# A minibinder against the Arf-GAP domain of cnt-1

An asparagine in a target loop sits between the polar and nonpolar parts of this binding site. The target is the Arf-GAP domain of Arf-GAP with ANK repeat and PH domain-containing protein cnt-1, from Caenorhabditis elegans, and the binder is an 83-residue helical minibinder. Every structure, gain, loss and tie described here is computed rather than measured.

Target sequence: TTAFEQVRRVPGNEVCADCGSPAPKWVSINLGVVLCIECSGAHRSLGVQTSKVRSLCMDSIDNELRDVLLALGNRQVNEIFLAHLPPADSIVPPQINEKSARPAREAWIKAKYVERRFAVAEDTRA

Starting binder sequence: SRAEIIRELKEILREAKRKGDLKEAAEEAKEVFSDLVDEEELAALDVEEDENDLFVVIIKVLRVLVRQIFTPASIVSVLLVYQ

Predicted starting complex, target first:
Amino acid sequence: TTAFEQVRRVPGNEVCADCGSPAPKWVSINLGVVLCIECSGAHRSLGVQTSKVRSLCMDSIDNELRDVLLALGNRQVNEIFLAHLPPADSIVPPQINEKSARPAREAWIKAKYVERRFAVAEDTRA
Amino acid sequence: SRAEIIRELKEILREAKRKGDLKEAAEEAKEVFSDLVDEEELAALDVEEDENDLFVVIIKVLRVLVRQIFTPASIVSVLLVYQ
């Protein structure tokens, strides 16, 4: 069983963490989320410090990293970053889907992971 | 407590991010984990001479947290220090 096969079975990894597109093949190794190719590109535009993107199919993922990814997954990570979503008609920027254009994907991803606009409150920083 | 462990690890990693002293961070993390894990796991935290990436150190720390069954929220909070 490959790391890709193991990672894709984690709850929530059936679809892209950000847009819901099926069968995602990319991962952000510092955010613990599995992504479609379009959202992976939007992640890359934010810079490697924000999101380190790897191909689950093409890149090697060592056992230490694999074990971390297996402990997280899209469901758990989304419970953290999307803990406080307002009603759908009030979400700013709007949530994306698999048909969303690149600028919309970038805006959503920045709000979600960089601004942490909807995240569970964390009393650590700063 | 587990919350104290998480707070200490995050401060260690933030300081390593600021100063770049990855070996010092690893040694401090080993002190934090000294009562939780055996010598083999502590040795796995050692930073090699060619490991100059903070992310590598963070993954070593997270592997311990995963094995010690820390919550996903705790694991993500430590991982976010990288940003």

The asparagine, target Asn30, initially meets binder Phe55 on helix 4 and binder Leu79 and Tyr82 on helix 5. These helices also cover a nonpolar patch formed by target Val68, Leu72, Ile80 and Phe81. Each trial mutates the incumbent, the best binder so far, and is compared with it.

## The nonpolar patch and its borders

In trial 1, L62A/L79M is predicted to help binding. Binder position 62, on helix 4, still touches target Val68 as alanine, while Met79 keeps leucine's contact with target Asn30 and also reaches Val68. Binder Arg63 gains contact with target Asp67. The shorter and longer side chains may fit together better around the valine, but their effects are not separated. This variant becomes the incumbent.

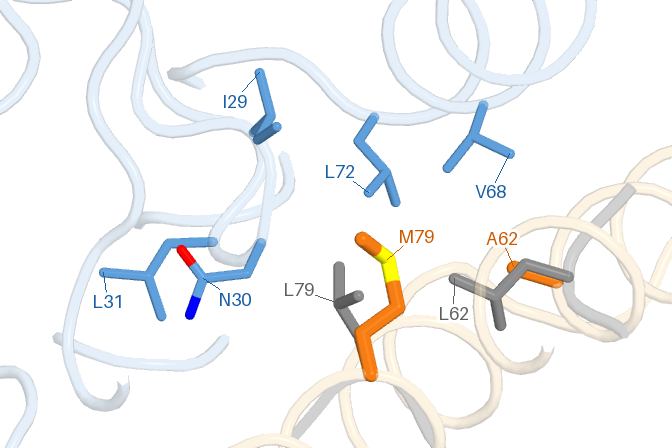
L62A and L79M are shown with old side chains in gray, new ones in orange, and target residues including Asn30, Val68 and Leu72 in blue. Here and below, any dashes link polar atoms that lie close in one sampled model; the discussion ignores those that don't recur across predictions.

In trial 2, the predicted affinity of P72L/M79D/L80W comes out far behind the incumbent's. Binder Pro72, Met79 and Leu80, all on helix 5, previously meet target Gln76, Asn30 and Val68, and Phe81 and Arg116, respectively. The variant has no reliable placement, so its contacts are unknown. A carboxylate beside nonpolar surface is one plausible liability.

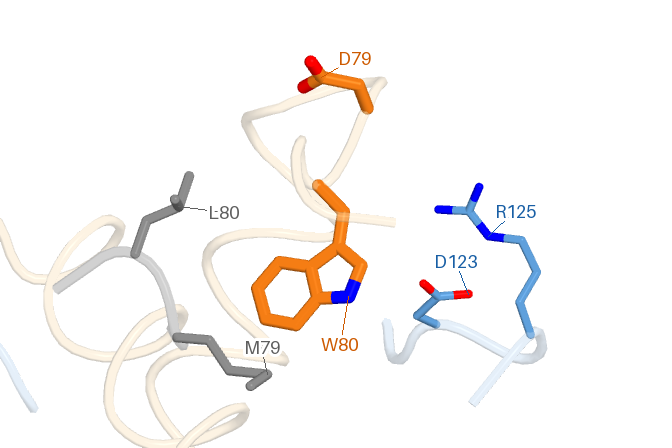
L80W and M79D appear with target Asp123 and Arg125, with the old binder overlaid on the new pose.

Per the model, K60Y/P72V in trial 3 probably lowers affinity sharply. In the incumbent, binder Lys60 on helix 4 only grazes target Glu64, while binder Pro72 rests against target Gln76. Again the complex cannot be modelled with confidence. Proline may help shape the start of helix 5, although the tyrosine could also contribute to the loss.

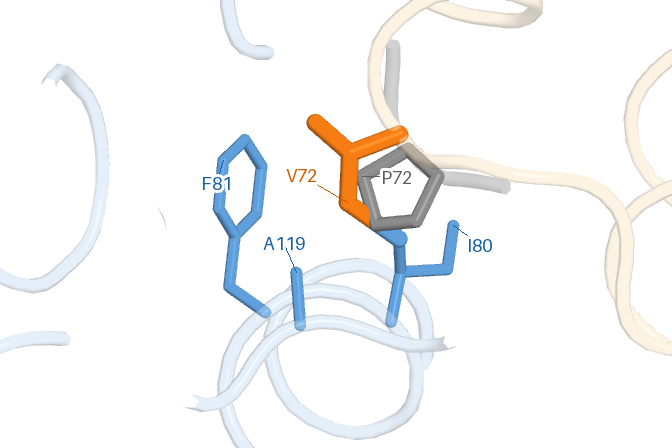
P72V appears with target Ile80, Phe81 and Ala119, with the old binder overlaid on the new pose.

Computed scoring places trial 4, I59Y/A73L/Q83D, far below the incumbent. On helix 4, binder position 59 leaves target Glu64 and Leu65 to hydrogen-bond with the backbone of target Ile29 and Asn30. On helix 5, binder Leu73 retains target Ile80 and adds Arg125. Binder Asp83 loses the terminal glutamine's hydrogen bonds to target Thr50 and Arg116, and binder Ala62 parts from target Val68. The new interactions apparently fail to repay those lost.

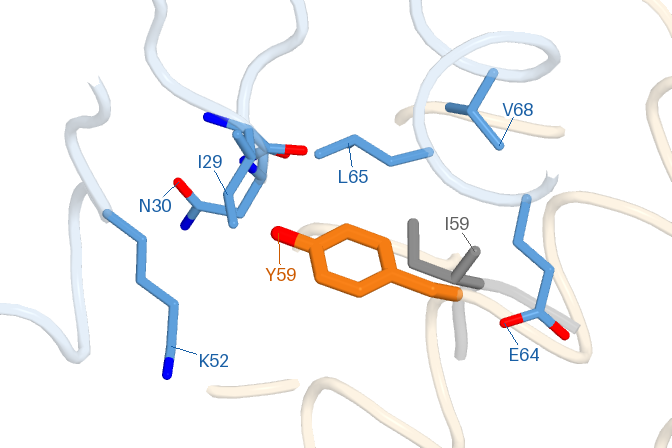
I59Y is shown among target Ile29, Asn30, Glu64 and Leu65.

## Helix 5 and the periphery

In trial 5, A44E/A73R/Y82W is predicted to help binding slightly. Binder Glu44, on helix 3, only brushes target Glu64, as the alanine does. Binder position 73 moves from target Ile80 to Val120. Binder Trp82 keeps contact with target Asn30, Gln49 and Lys52 but lacks tyrosine's hydrogen bond to that lysine. A salt bridge also forms between binder Lys60 and target Glu64. No single mutation can be credited, and all three are carried forward.

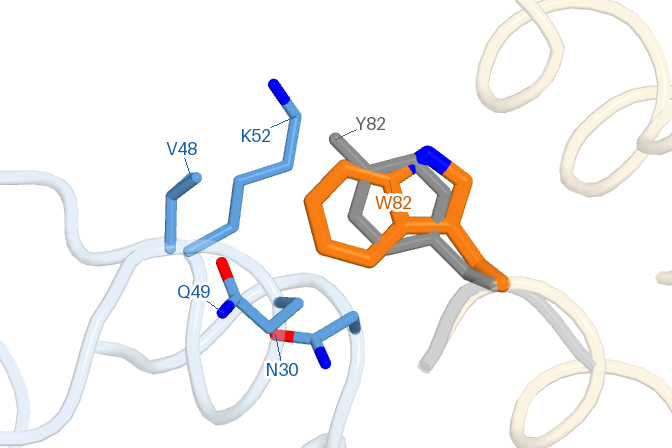
Y82W is shown beside target Asn30, Val48, Gln49 and Lys52.

The modelled affinity of I59V/M79L, trial 6, comes out about even with the incumbent's. Binder Val59 reaches target Glu64 and Leu65 as isoleucine does, suggesting that a smaller branched side chain suffices. Binder Leu79 keeps target Asn30 but gives up Val68, and binder Trp82 loses contact with Asn30. The incumbent stays.

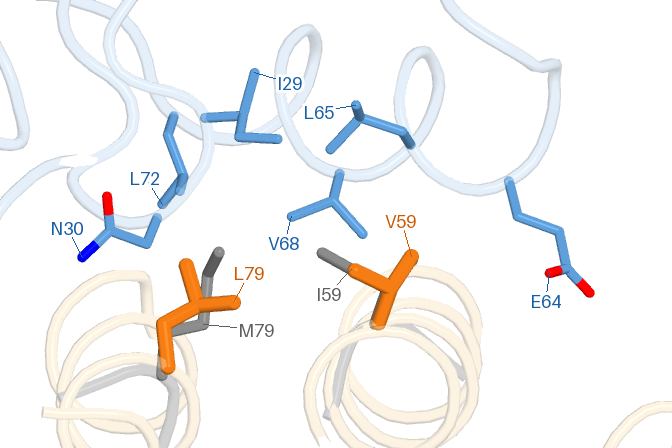
I59V and M79L are shown with target Asn30, Glu64, Leu65 and Val68.

Per the model, K23Q/T71S in trial 7 probably does not alter affinity. Neither binder position, 23 on helix 2 or 71 in a loop, holds a steady target contact before or after, which may explain the tolerance. Binder Arg7 gains a backbone hydrogen bond with target Arg125, while binder Lys10 brings a like charge near it. Neither mutation is kept.

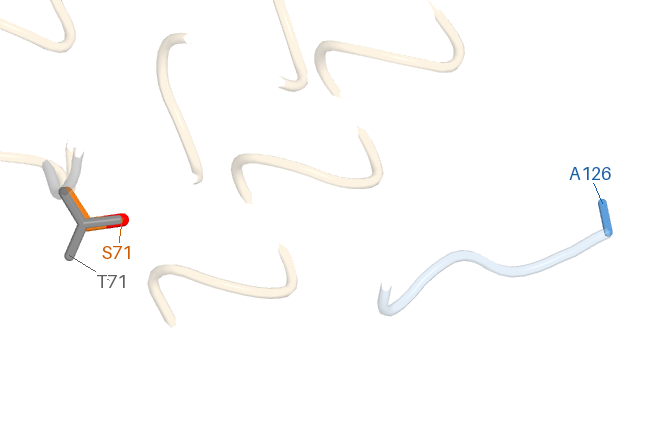
T71S is shown with target Ala126.

Computed scoring puts trial 8, I59V/R73A, level with the incumbent, which is retained. Binder Val59 again preserves contact with target Glu64 and Leu65, and binder position 73 returns from target Val120 to Ile80. Binder Trp82 gains a hydrogen bond to the target Gln49 backbone, while binder Arg63 loses a salt bridge to target Glu64 and binder Val76 loses target Phe81. These shifts may offset one another.

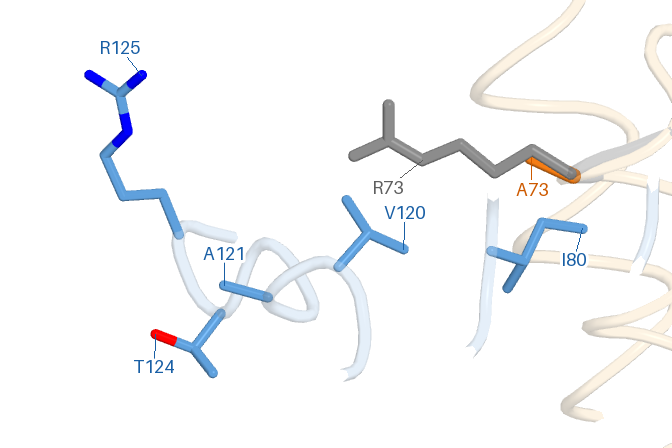
R73A is shown near target Ile80, Val120 and Arg125.

In trial 9, F33L/M79L is expected to help binding slightly. Binder position 33, on helix 2, has no persistent target contact as either residue. Binder Leu79 retains target Asn30 and drops methionine's contact with Val68. The contacts do not explain the gain. The variant becomes the incumbent, restoring the original leucine at 79.

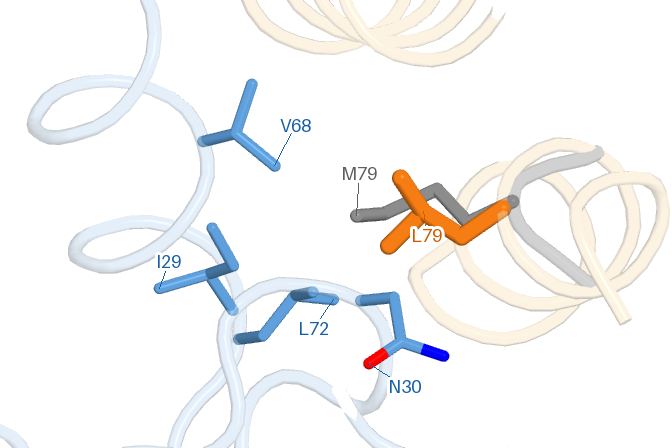
M79L is shown with target Ile29, Asn30, Val68 and Leu72.

## Around target Asn30 and Lys52

The predicted affinity of E49P/W82Y, trial 10, comes out even with the incumbent's. Binder loop position 49 makes no steady target contact in either form. Binder Tyr82 keeps target Gln49 and Lys52, loses Asn30, and trades tryptophan's hydrogen bond to the target Val48 backbone for one to Lys52. Either ring seems to suit this polar edge, and the incumbent stands.

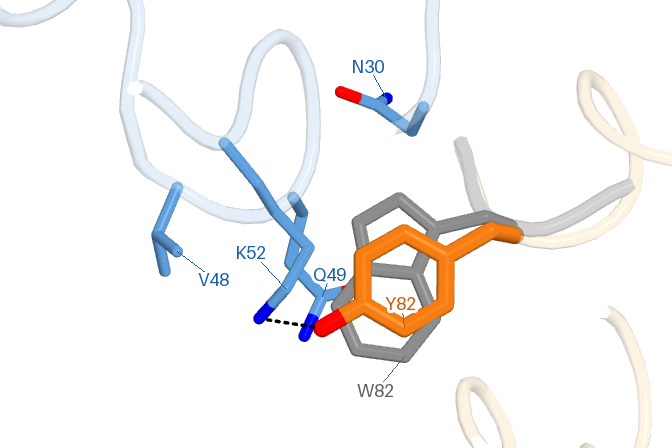
W82Y is shown beside target Asn30, Val48, Gln49 and Lys52.

Per the model, K10N/L79Q/W82H in trial 11 probably lowers affinity greatly. It replaces binder Lys10 on helix 1, the salt-bridge partner of target Glu122, along with two side chains that lie against target Asn30. No dependable pose emerges. As in trial 2, a polar residue at 79 may weaken the binder's nonpolar face, but neither trial isolates that change.

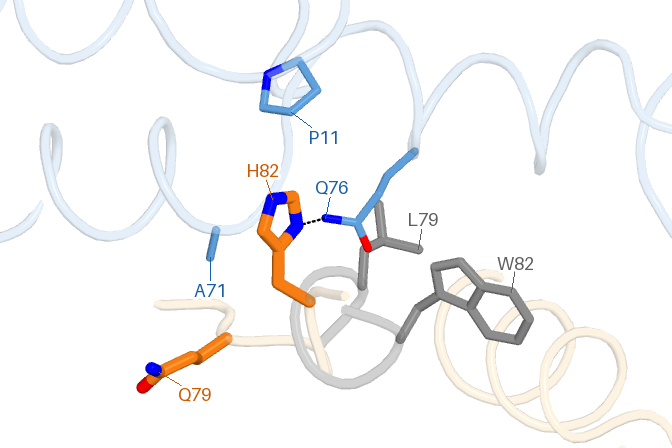
W82H and L79Q appear with target Pro11, Ala71 and Gln76, with the old binder overlaid on the new pose.

Computed scoring places trial 12, F55D/I59H/P72V, far below the incumbent. Binder Asp55 forms a salt bridge with target Lys52 but abandons phenylalanine's contacts with target Ile29 and Asn30. Binder His59 keeps target Leu65 and loses Glu64, while binder Val72 adds target Leu72 and Ile80 to Gln76. Binder Val76 and Leu80 both separate from target Phe81. Lost packing plausibly outweighs the new charge pair.

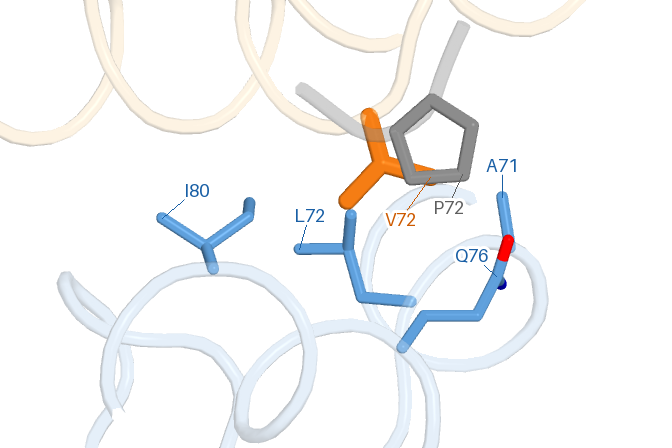
P72V is shown with target Ala71, Leu72, Gln76 and Ile80.

In trial 13, F55H/L80W is predicted to hinder binding severely. Binder His55 retains target Ile29, Asn30 and Lys52 and hydrogen-bonds to the Ile29 backbone. Binder Trp80 reaches target Leu31 and Tyr113 as well as Phe81 and Arg116. However, binder Val76 loses target Phe81, and binder Gln83 loses its bond to the target Thr50 backbone. The bulky indole may displace its neighbours, or histidine may be too polar a replacement.

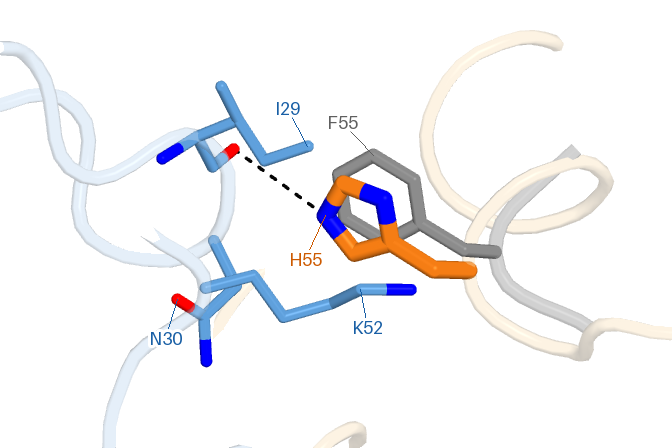
F55H is shown against target Ile29, Asn30 and Lys52.

The computed affinity of R73E/S74A/W82Y, trial 14, comes out even, leaving the incumbent in place. Binder Glu73 keeps target Val120 and exchanges a like-charge approach to target Arg125 for contact with Ile80. Neighbouring binder position 74 remains without a steady partner. Binder Tyr82 keeps tryptophan's packing partners but hydrogen-bonds to target Lys52 instead of Val48. Relieving the apparent repulsion brings no net benefit in this combination.

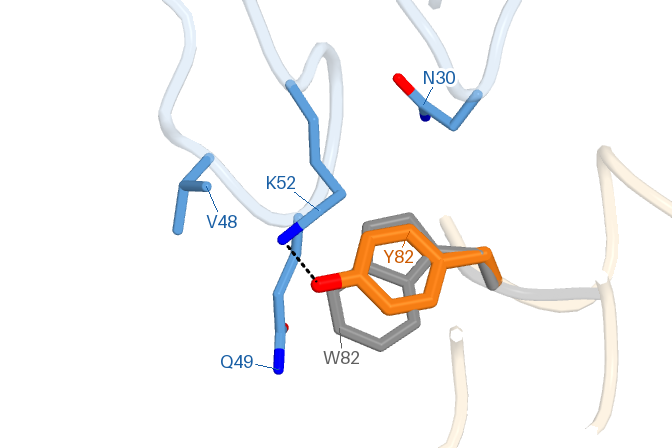
W82Y is shown with target Asn30, Val48, Gln49 and Lys52.

Per the model, F55W/I59V in trial 15 probably lowers affinity. Both binder positions keep their partners: target Ile29, Asn30 and Lys52 for 55, and target Glu64 and Leu65 for 59. Elsewhere, binder Val76 loses target Phe81 and binder Leu80 loses target Arg116. Because I59V appears in two neutral variants, tryptophan's bulk is a reasonable suspect, though it is not tested alone.

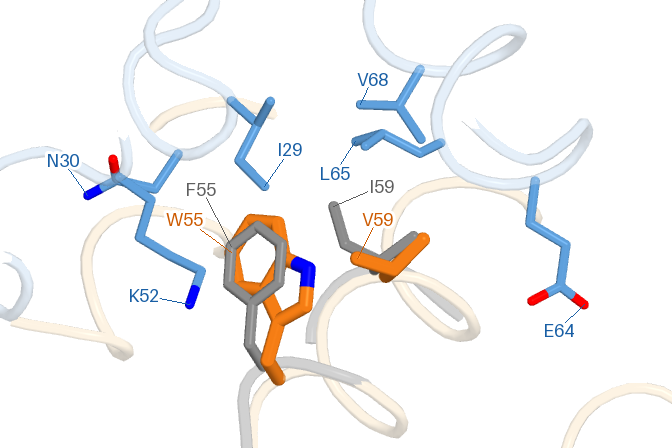
F55W and I59V are shown with target Ile29, Asn30, Lys52, Glu64 and Leu65.

Computed scoring puts trial 16, F55Y/W82Y, level with the incumbent. Binder Tyr55 preserves phenylalanine's packing and adds a hydrogen bond to the target Ile29 backbone. Binder Tyr82 keeps the packing at its position without the bond to target Val48, and binder Ile59 loses target Glu64. A six-membered ring seems to fit position 55 with or without a hydroxyl. The variant is not adopted.

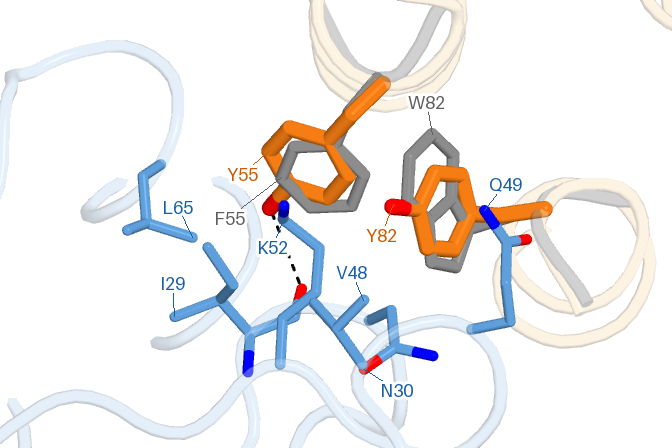
F55Y and W82Y are shown with target Ile29, Asn30, Gln49 and Lys52.

## The acidic rims

In trial 17, I59M/R63A is predicted to hinder binding slightly. Binder Met59 keeps target Leu65 and swaps Glu64 for Val68, which binder Ala62 no longer touches. On helix 4, binder Ala63 still meets target Glu64 but lacks arginine's salt bridge to target Asp67. Either the missing charge pair or the rearranged packing could explain the small cost.

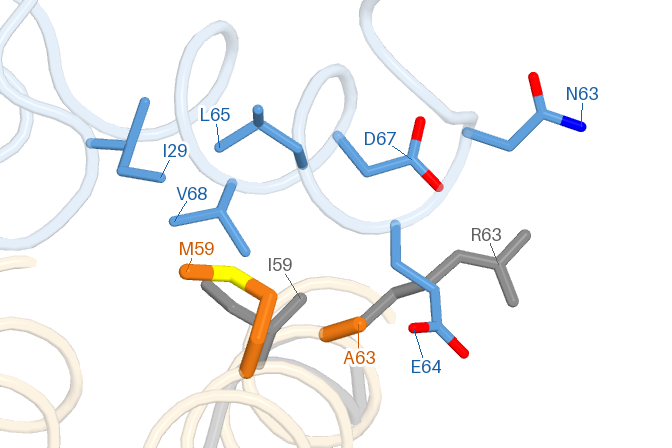
I59M and R63A are shown with target Glu64, Leu65, Asp67 and Val68.

The predicted affinity of S77R/W82S, trial 18, comes out even with the incumbent's. On helix 5, binder Arg77 forms salt bridges with target Glu122 and Asp123, where serine has no lasting contact. Binder Ser82 gives up tryptophan's packing and backbone bond for a hydrogen bond to target Asn30. The charge pairs may compensate for the ring, or the ring may contribute little. The incumbent is kept.

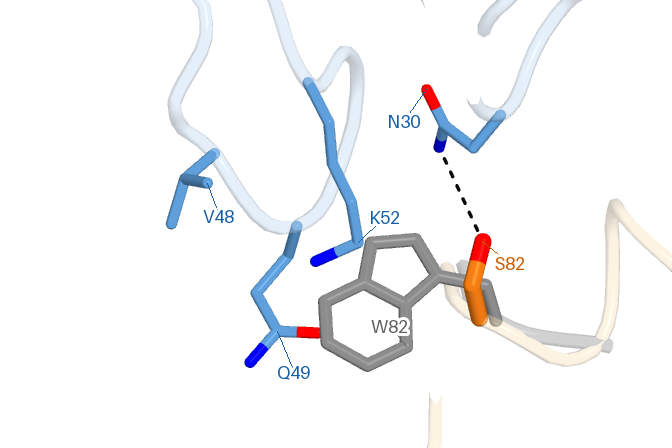
W82S is shown beside target Asn30, Val48, Gln49 and Lys52.

## The whole interface

The best design is that of trial 9, which carries F33L/A44E/L62A/A73R/Y82W relative to the start. It is predicted to bind far better than the starting binder, with a confidently modelled interface.

Final binder sequence: SRAEIIRELKEILREAKRKGDLKEAAEEAKEVLSDLVDEEELAELDVEEDENDLFVVIIKVARVLVRQIFTPRSIVSVLLVWQ

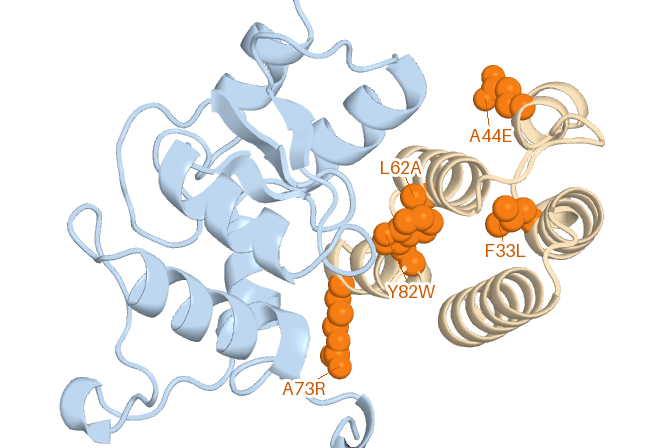
The final complex shows the target in pale blue and the binder in pale orange, with side chains that differ from the start as orange spheres.

The predictions favor a closely fitted nonpolar face on helices 4 and 5. On the binder, that means phenylalanine or tyrosine at 55 against target Ile29 and Asn30, isoleucine or valine at 59 against target Leu65, and leucine or methionine at 79 beside target Asn30. Binder Ala62, Val66, Ile75, Val76 and Leu80 cover the nonpolar patch, although 66, 75 and 76 are never varied. Binder Pro72 is best retained.

Around this face, the favored design pairs binder Lys10, Lys60 and Arg63 with target Glu122, Glu64 and Asp67, respectively, and binder Gln83 hydrogen-bonds to target Thr50 and Arg116. Binder position 73 tolerates alanine or either charge, and 82 accepts tryptophan, tyrosine or, alongside Arg77, serine.

Because all mutations are tested in combination, the cautions remain inferences. The predictions disfavor variants with aspartate, histidine or tryptophan at binder position 55, aromatic rings at 59, polar residues at 79, tryptophan at 80 or aspartate at 83, even where these changes add hydrogen bonds or salt bridges.